# Editing an antibody against a bacterial general stress protein

The target is a general stress protein from Burkholderiales, possibly a single domain of it. Its binding site spans helices and loops, mixing charged side chains with aromatic ones.

Target sequence: MNKTVTDSTEARSTLWDLIKDIRFAMFTTRHDNGHLHSRPMTTQNSKLDEDQNLWFFMSRKGDPVADFEAEPNVNVSYADTGADSYVSVSGTAAVVDDLAKKQQLWSKMAEAWFPGGVTDPDLALVRVKITHANYWDVKESKVVQLFKMAKAAITGQPPTDLGEHGEIRMN

Starting antibody Fv: VH: QVQLQESGPGLVKPSQTLSLTCTVSAYSISSGDDWNWIRQHPGKGLEWIGYIDFFGNTLYNPSLKSRVTISRDTSKNQFSLKLSSVTAADTAVYYCARSGFRGAFDSWGQGTTLTVSS VL: DIQMTQSPSSLSASVGDRVTITCRASQNVNDWVAWYQQKPGKVPKPLIYSTSKLQSGVPSRFSGSGSGTDFTLTISSLQPEDVATYFCHQSSLTGDTFGAGTKLELK

Predicted structure:
């Protein structure tokens, strides 16, 4: 069963409710050897604003930053196995140089990982601008497309075609 | 049905190091969650001391940070508190507790009373 | 360092009364606030997490509300077994802090 949510406020609220209590998402980048690499990351947002960004703290020197600086398309996947709820977020990642935003997003988990605080030179603030998001609710047997980018590419290309207005079916 | 149990000496002299151990059953401390120490002074409120998460990262209450070490032994499913240079002000009931992400302390030990006295 | 200012420090109420206990955070803690009940000689028991969600097994007469800096625990109809000390707790930013507690007594 597939659904497309067209109200952007409802889509943001739904996405946030699905992910806000999930400690770790798998953050996937394309490495320079052509392979996809994934590692757990904690979403730093307190809410999902109209700018539709997900925020992360990472080591500046780590492979994820090097990967998405070369290839900015990333995926952030969430799983709540207790609720049988799963979310896939596609977007573009960038390091953002913004001390005020680092301070706004700072948390006890960030403090534990980065004891040097918001001025730690190894701390990178990373923005993922959401381009697509889907969720699967296995208990309700439904799949909902939360966000998609409307584009002129109307050829029916695979998910890399940002103009797709469609549904993702559960197999 | 996670169960936590504190153990330790009960009485410690001033300037010594307090050492407490929490034994966890029915859940592996390396599988998830945060593993906390909390204390309660006589007739007073609760004070969070710190935690060790399931990766082994620690975070400490800033007011105690210079004197606190939290560690774990995953083979025994235990985590421990060391508090150095104790004074009478460290006399309290000490609890270990589990917390999830952005959640309450949902499981507590029974508590162990520690008295600092000469 | 986030302070949780809890009020009142004590209160007396009759069975059936609506009881309200408040906490104010020194800065925004979003909705990551919990409430605990502690009876004399017992360990604290969680009642509410994420501001308003009931912990499993907690009677529905307990409720929580608030956002940002201002938070409330409400008992809609006080029962004799609700005599206890209540603590609020935030876990959002630089660590965990508790309110000083509210001692609730029967009249």
């Amino acid at each position: 069963m597939n659904k497309t949510v067209t109200d952007s406020t409802e889509a943001r609220s739904t996405l946030w409710d699905l992910i806000k209590d999930i400690r770790f998402a798998m953050f996937t980048t394309r490495h320079d050897n052509g392979h996809l690499h994934s590692r757990p990351m904690t979403t730093q947002n307190s809410k999902l604003d109209e700018d539709q960004n997900l925020w992360f703290f990472m080591s500046r020197k780590g492979d994820p930053v090097a990967d998405f600086e070369a290839e900015p398309n990333v995926n952030v996947s969430y799983a709540d196995t207790g609720a049988d709820s799963y979310v896939s977020v596609s977007g573009t990642a960038a390091v953002v140089d913004d001390l005020a935003k680092k301070q706004q997003l700072w948390s006890k988990m960030a403090e534990a990982w980065f004891p040097g605080g918001v001025t730690d030179p190894d701390l990178a603030l990373v923005r993922v601008k959401i381009t697509h998001a889907n969720y699967w609710d296995v208990k309700e047997s439904k799949v909902v497309q939360l966000f998609k980018m409307a584009k002129a590419a109307i050829t029916g290309q695979p998910p890399t075609d940002l103009g797709e207005h469609g549904e993702i079916r559960m197999n | 049905q996670v169960q936590l149990q504190e153990s330790g000496p009960g009485l410690v002299k001033p300037s010594q190091t307090l050492s407490l151990t929490c034994t966890v059953s029915a859940y592996s401390i390396s599988s998830g969650d945060d593993w906390n120490w909390i204390r309660q002074h006589p007739g007073k409120g609760l004070e969070w001391i710190g935690y060790i998460d399931f990766f082994g990262n620690t975070l400490y209450n800033p007011s105690l940070k210079s004197r606190v070490t939290i560690s774990r032994d995953t083979s025994k499913n235990q985590f421990s508190l060391k508090l150095s240079s104790v004074t009478a002000a460290d006399t309290a009931v000490y609890y270990c507790a589990r917390s999830g992400f952005r959640g309450a302390f949902d499981s507590w030990g029974q508590g162990t009373t520690l008295t600092v006295s000469s | 360092d986030i302070q949780m200012t809890q009020s009142p420090s004590s209160l007396s109420a009759s069975v059936g009364d609506r009881v309200t206990i408040t906490c104010r955070a020194s800065q925004n803690v979003n909705d990551w606030v919990a409430w605990y009940q502690q009876k004399p000689g017992k360990v604290p028991k969680p009642l509410i997490y994420s501001t308003s969600k009931l912990q499993s097994g907690v009677p529905s007469r307990f409720s929580g509300s608030g956002s940002g800096t201002d938070f409330t625990l409400t008992i809609s109809s006080l029962q004799p077994e609700d005599v206890a000390t209540y603590f609020c707790h935030q876990s959002s930013l630089t660590g965990d802090t508790f309110g000083a507690g509210t001692k609730l007594e029967l009249k």

Numbering runs sequentially along each chain. Antibody residues carry a VH or VL label, and unlabelled residues belong to the target. However plausible they look, the structures and binding effects here are all computed, not measured. Each variant edits the current lead, initially the starting Fv, and is compared with it.

## VH L59→Q / VH F101→Y

VH L59 in CDR-H2 rests against K108 and E111, while VH F101 in CDR-H3 contacts D21, I22, R23 and T42. The pair is predicted to diminish binding sharply and is dropped. No reliable pose emerges. Both edits add polarity, which may spoil the packing.

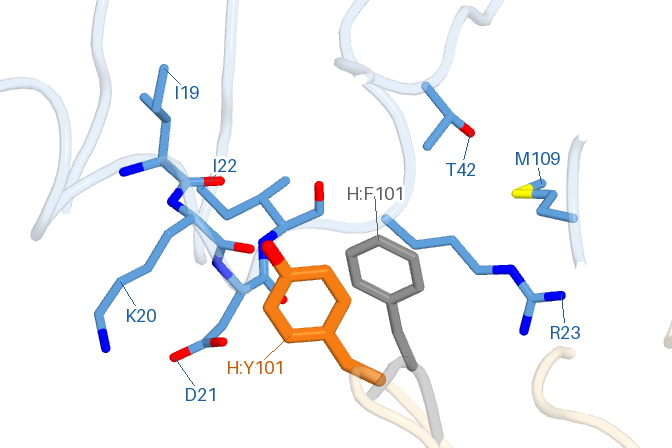
VH F101→Y overlaid on the earlier pose near D21, R23 and T42, with the old side chain gray, the new orange and target residues blue. Each close-up shows one of several predicted models, with close polar atoms joined by dashes; the discussion ignores those that don't recur across predictions.

## VH D34→L / VL S92→P

VH D34 in CDR-H1 forms a salt bridge with R23, and VL S92 in CDR-L3 grazes K108. This variant is predicted to be strongly deleterious, and its placement is uncertain. Leucine cannot keep the charge pair, though proline might also distort its loop.

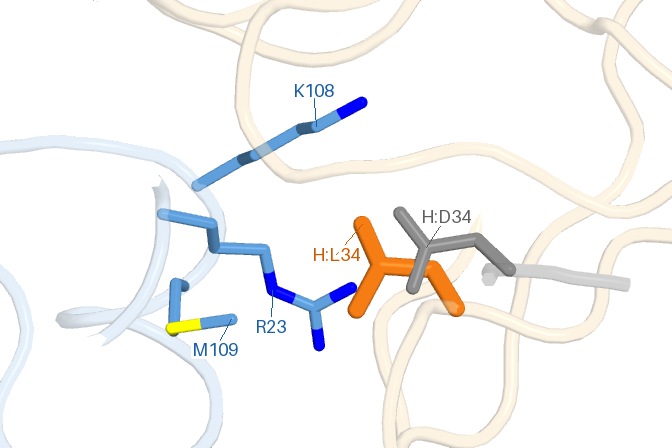
VH D34→L beside R23, K108 and M109.

## VH D34→T / VL S92→T

The same two residues, facing R23 and K108 respectively, now become threonine. Predicted binding falls steeply, without a dependable pose. A neutral hydroxyl is probably a poor substitute for a carboxylate beside arginine.

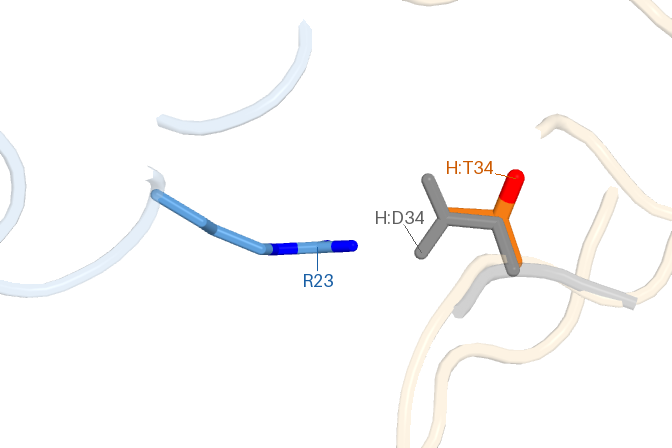
VH D34→T overlaid on the earlier pose next to R23.

## VH F54→Y / VL D31→N

VH F54 in CDR-H2 lies against F24, and VL D31 in CDR-L1 makes a salt bridge with K20. The edits are predicted to diminish binding greatly, so the starting Fv stays. The complex cannot be modelled confidently, and either the added hydroxyl or the lost charge could be responsible.

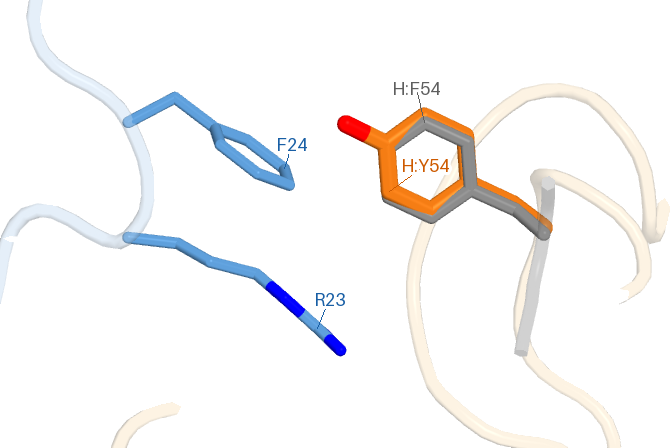
VH F54→Y overlaid on the earlier pose by R23 and F24.

## VL L93→G

VL L93 in CDR-L3 shares a backbone-to-backbone hydrogen bond with K108. Removing its side chain is predicted to boost binding, and this becomes the current lead. The bond survives, and VH R102 gains one to the N45 backbone. Glycine's flexibility may let the Fv settle more comfortably.

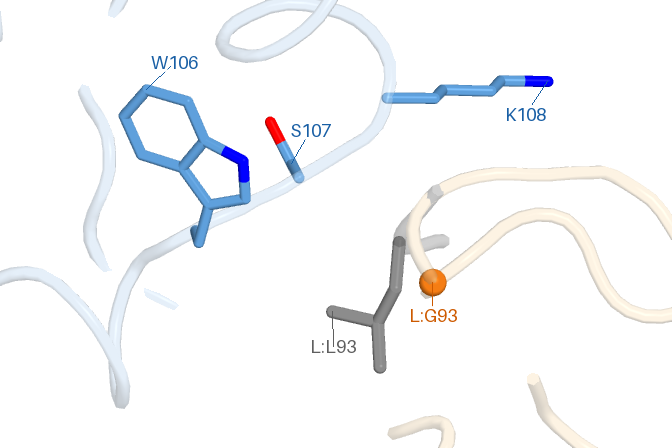
VL L93→G alongside W106, S107 and K108.

## VH F101→L / VL G93→S

VH F101 now touches M109 as well as D21, I22, R23 and T42, while VL G93 bonds to the K108 backbone. The combination is predicted to be highly deleterious and yields no trustworthy pose. Leucine may fill the aromatic ring's space poorly.

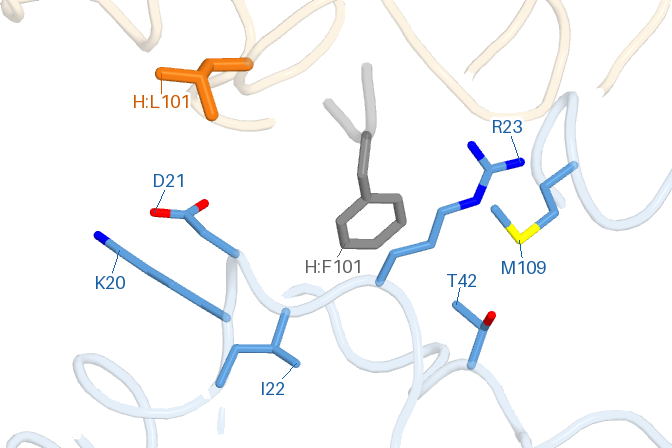
VH F101→L overlaid on the earlier pose among R23, T42 and M109.

## VL G93→S / VL G95→K

In CDR-L3, VL G93 bonds to the K108 backbone and VL G95 brushes that lysine. Replacing both is predicted to be neutral, leaving the current lead in place. The serine only skims K108, and the new lysine finds no lasting partner. Since serine is tolerated here, VH F101→L probably drove the previous loss.

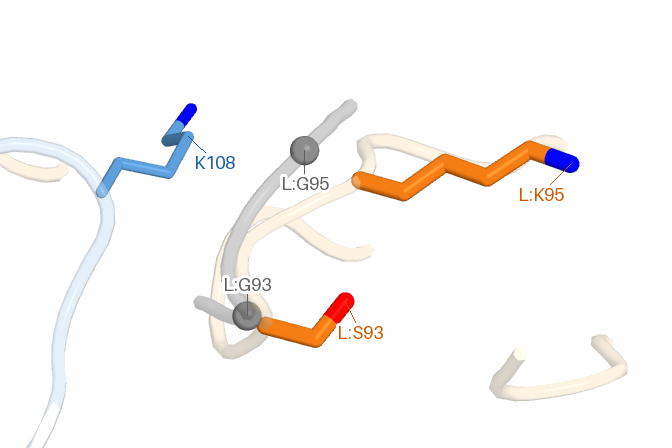
VL G93→S / VL G95→K around K108.

## VH F54→Y

VH F54, which sits against F24, now becomes tyrosine on its own. The edit is predicted to diminish binding and is set aside. Tyrosine touches both R23 and F24, so the contacts do not explain the decline.

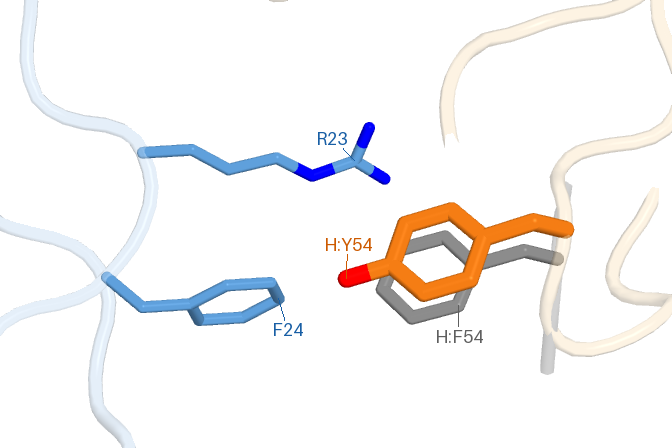
VH F54→Y with R23 and F24.

## VH F54→P / VL W32→Y

VH F54 contacts F24, and VL W32 in CDR-L1 leans on S46. Together the edits are predicted to be beneficial, and both carry forward. Proline meets R23, while tyrosine only grazes N45 and S46. The VH G32 backbone gains a hydrogen bond to R23, and W113 gains a hydrogen bond from VH D53 and packing from VH N57. Smaller side chains may let neighbours approach, though neither edit can be credited alone.

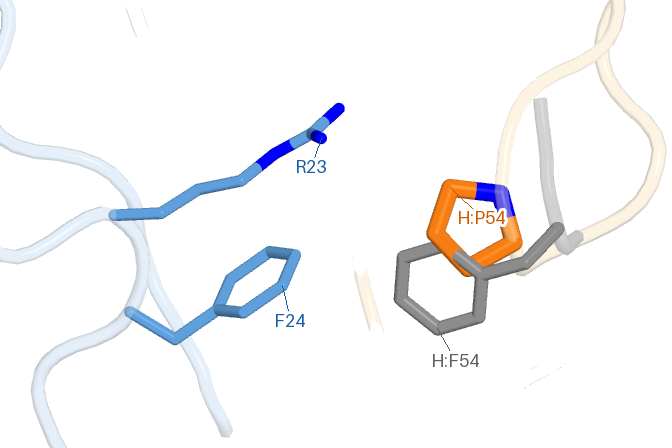
VH F54→P near R23 and F24.

## VH D34→E

This edit lengthens VH D34, the salt-bridge partner of R23, by one carbon. It is predicted to diminish binding severely, and no reliable pose remains. With the charge unchanged, the position appears to need aspartate's precise reach.

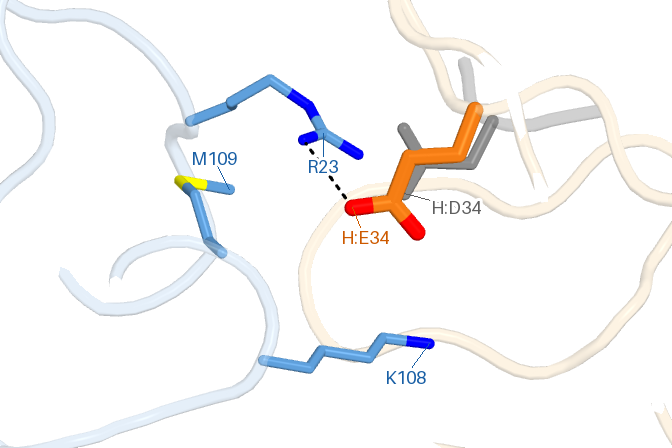
VH D34→E next to R23, K108 and M109.

## VH L59→W / VL S91→A

VH L59 now contacts K108, E111 and A112, while VL S91 in CDR-L3 lightly touches K108. The variant is predicted to be very deleterious and has no clear placement. Tryptophan may be too bulky here, although losing the serine hydroxyl could contribute.

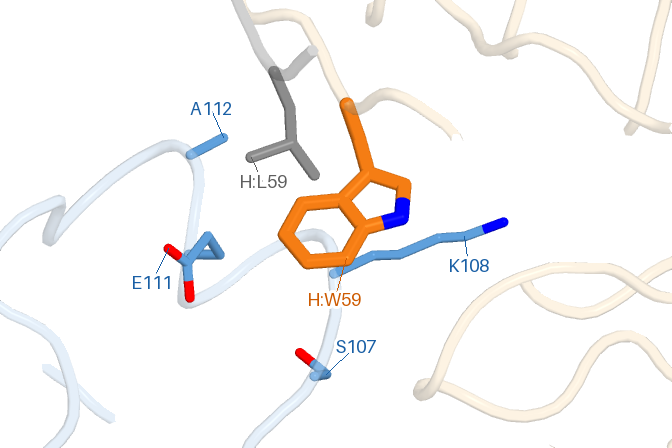
VH L59→W beside K108, E111 and A112.

## VH L59→D / VH R102→K

VH L59 has those same neighbours, and VH R102 in CDR-H3 hydrogen-bonds to the backbones of K20, T43 and N45. A large drop in binding is predicted, with the pose uncertain, so the current lead stands. Aspartate may repel E111, and lysine probably cannot reproduce arginine's spread of bonds.

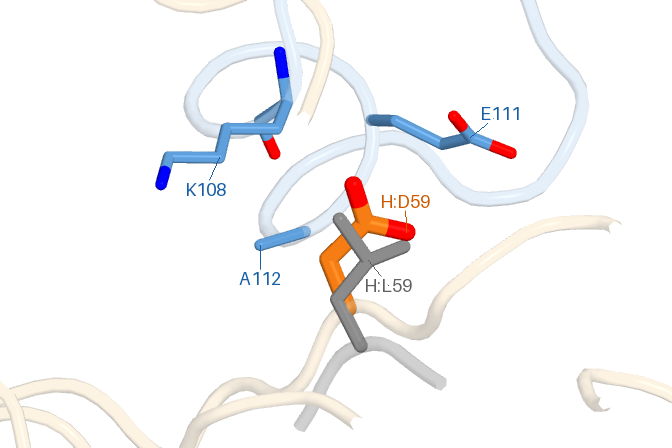
VH L59→D near K108, E111 and A112.

## VH S31→G / VH L59→A / VH G100→A

VH S31 in CDR-H1 and VH G100 in CDR-H3 make no persistent target contact, while VH L59 meets K108, E111 and A112. The trio is predicted to boost binding and becomes the current lead. VH A59 retains K108 and A112, and the other two remain unengaged. Framework residue VH W48 now reaches K108, VH K65 forms a salt bridge with E111, and VL N30 hydrogen-bonds to S46. Trimming leucine may allow a closer fit, but altered loop shapes could matter too.

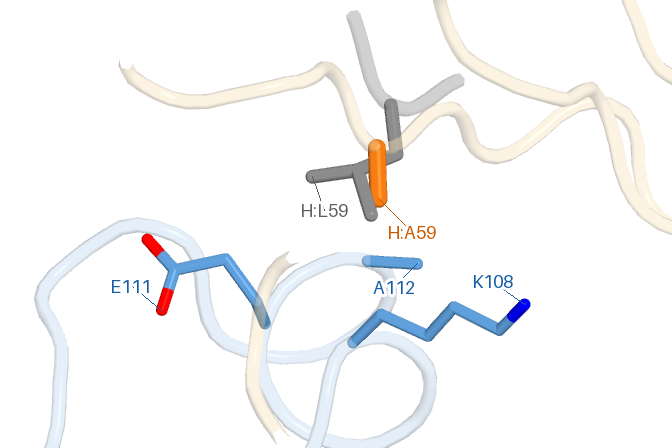
VH L59→A with K108, E111 and A112.

## VL N30→Y / VL S92→H

VL N30 in CDR-L1 touches and hydrogen-bonds to S46, while VL S92 skims W106 and S107. These edits are predicted to be beneficial, and both are kept. The pose shifts, with tyrosine lying against Q103 and Q104 and histidine brushing those two and W106.

VH P54 gains F24, and VH F101 gains Q44 and S107. In exchange, VH N57 leaves W113, VH A59 leaves A112, and the VH K65 salt bridge breaks. The new packing may outweigh those losses.

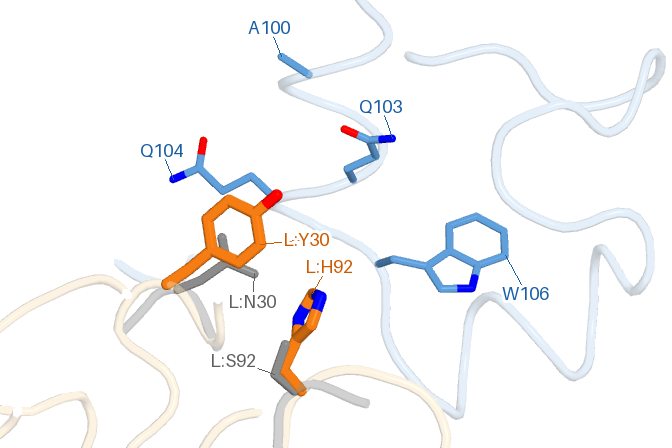
VL N30→Y / VL S92→H near Q103, Q104 and W106, with the old binder overlaid on the new pose.

## VH P54→I / VH F101→Y

VH P54 contacts R23 and F24, while VH F101 nestles among R23, T42, Q44, S107 and M109. Changing both is predicted to diminish binding greatly, and neither edit is retained. Isoleucine keeps only F24, and tyrosine trades Q44 and S107 for D21 and I22. VH N57 regains W113, but VH R102 loses S46. The extra hydroxyl may displace the ring, or losing proline may loosen CDR-H2.

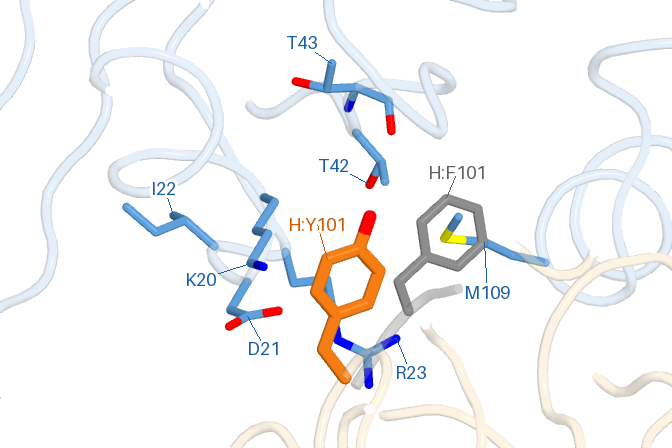
VH F101→Y among D21, I22, R23, T42 and M109.

## VL Y30→T / VL S91→Q

VL Y30 rests on Q103 and Q104, and VL S91 grazes K108. The variant is predicted to be deleterious and is not adopted. Threonine contacts S46, while glutamine still only brushes K108. The pose shifts, restoring VH contacts with A112 and W113 but separating VH P54 from F24 and VH F101 from Q44 and S107. This reversal suggests that the tyrosine helps hold the favored orientation.

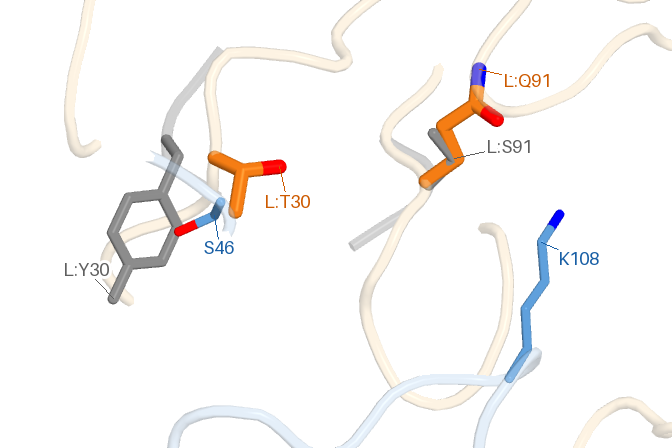
VL Y30→T / VL S91→Q near S46 and K108, with the old binder overlaid on the new pose.

## The best design

The best design combines VH S31→G / F54→P / L59→A / G100→A with VL N30→Y / W32→Y / S92→H / L93→G. It is predicted to bind far better than the starting Fv, through a confidently modelled interface.

Final sequence: VH: QVQLQESGPGLVKPSQTLSLTCTVSAYSISGGDDWNWIRQHPGKGLEWIGYIDPFGNTAYNPSLKSRVTISRDTSKNQFSLKLSSVTAADTAVYYCARSAFRGAFDSWGQGTTLTVSS VL: DIQMTQSPSSLSASVGDRVTITCRASQNVYDYVAWYQQKPGKVPKPLIYSTSKLQSGVPSRFSGSGSGTDFTLTISSLQPEDVATYFCHQSHGTGDTFGAGTKLELK

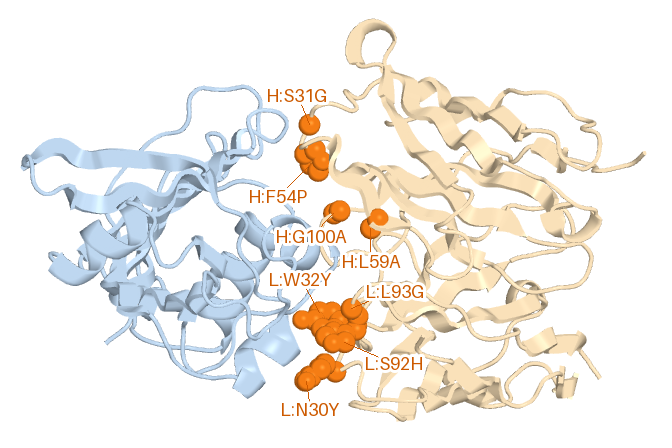
The final complex, with the target pale blue, the binder pale orange and side chains that differ from the start as orange spheres.

## What this target wants

The predictions favor an aspartate for each of two basic residues: VH D34 for R23 and VL D96 for K108. K108 also packs against VH W48 and VH Y51 and bonds to the VL G93 backbone. Aromatic rings suit VH F101 among R23, T42 and M109, VH F55 against F24 and W113, and VL Y30 over Q103 and Q104. VH R102 supplies hydrogen bonds to the target backbone.

Compact residues are favored at VL G93 and, judging from combined edits, at VH P54 and VH A59. The clearest things to avoid are lengthening VH D34 and placing tyrosine at VH position 54. Replacing VH F101 or VH R102, or making VH position 59 bulky or polar, also looks unfavorable, though these changes appear only alongside other edits.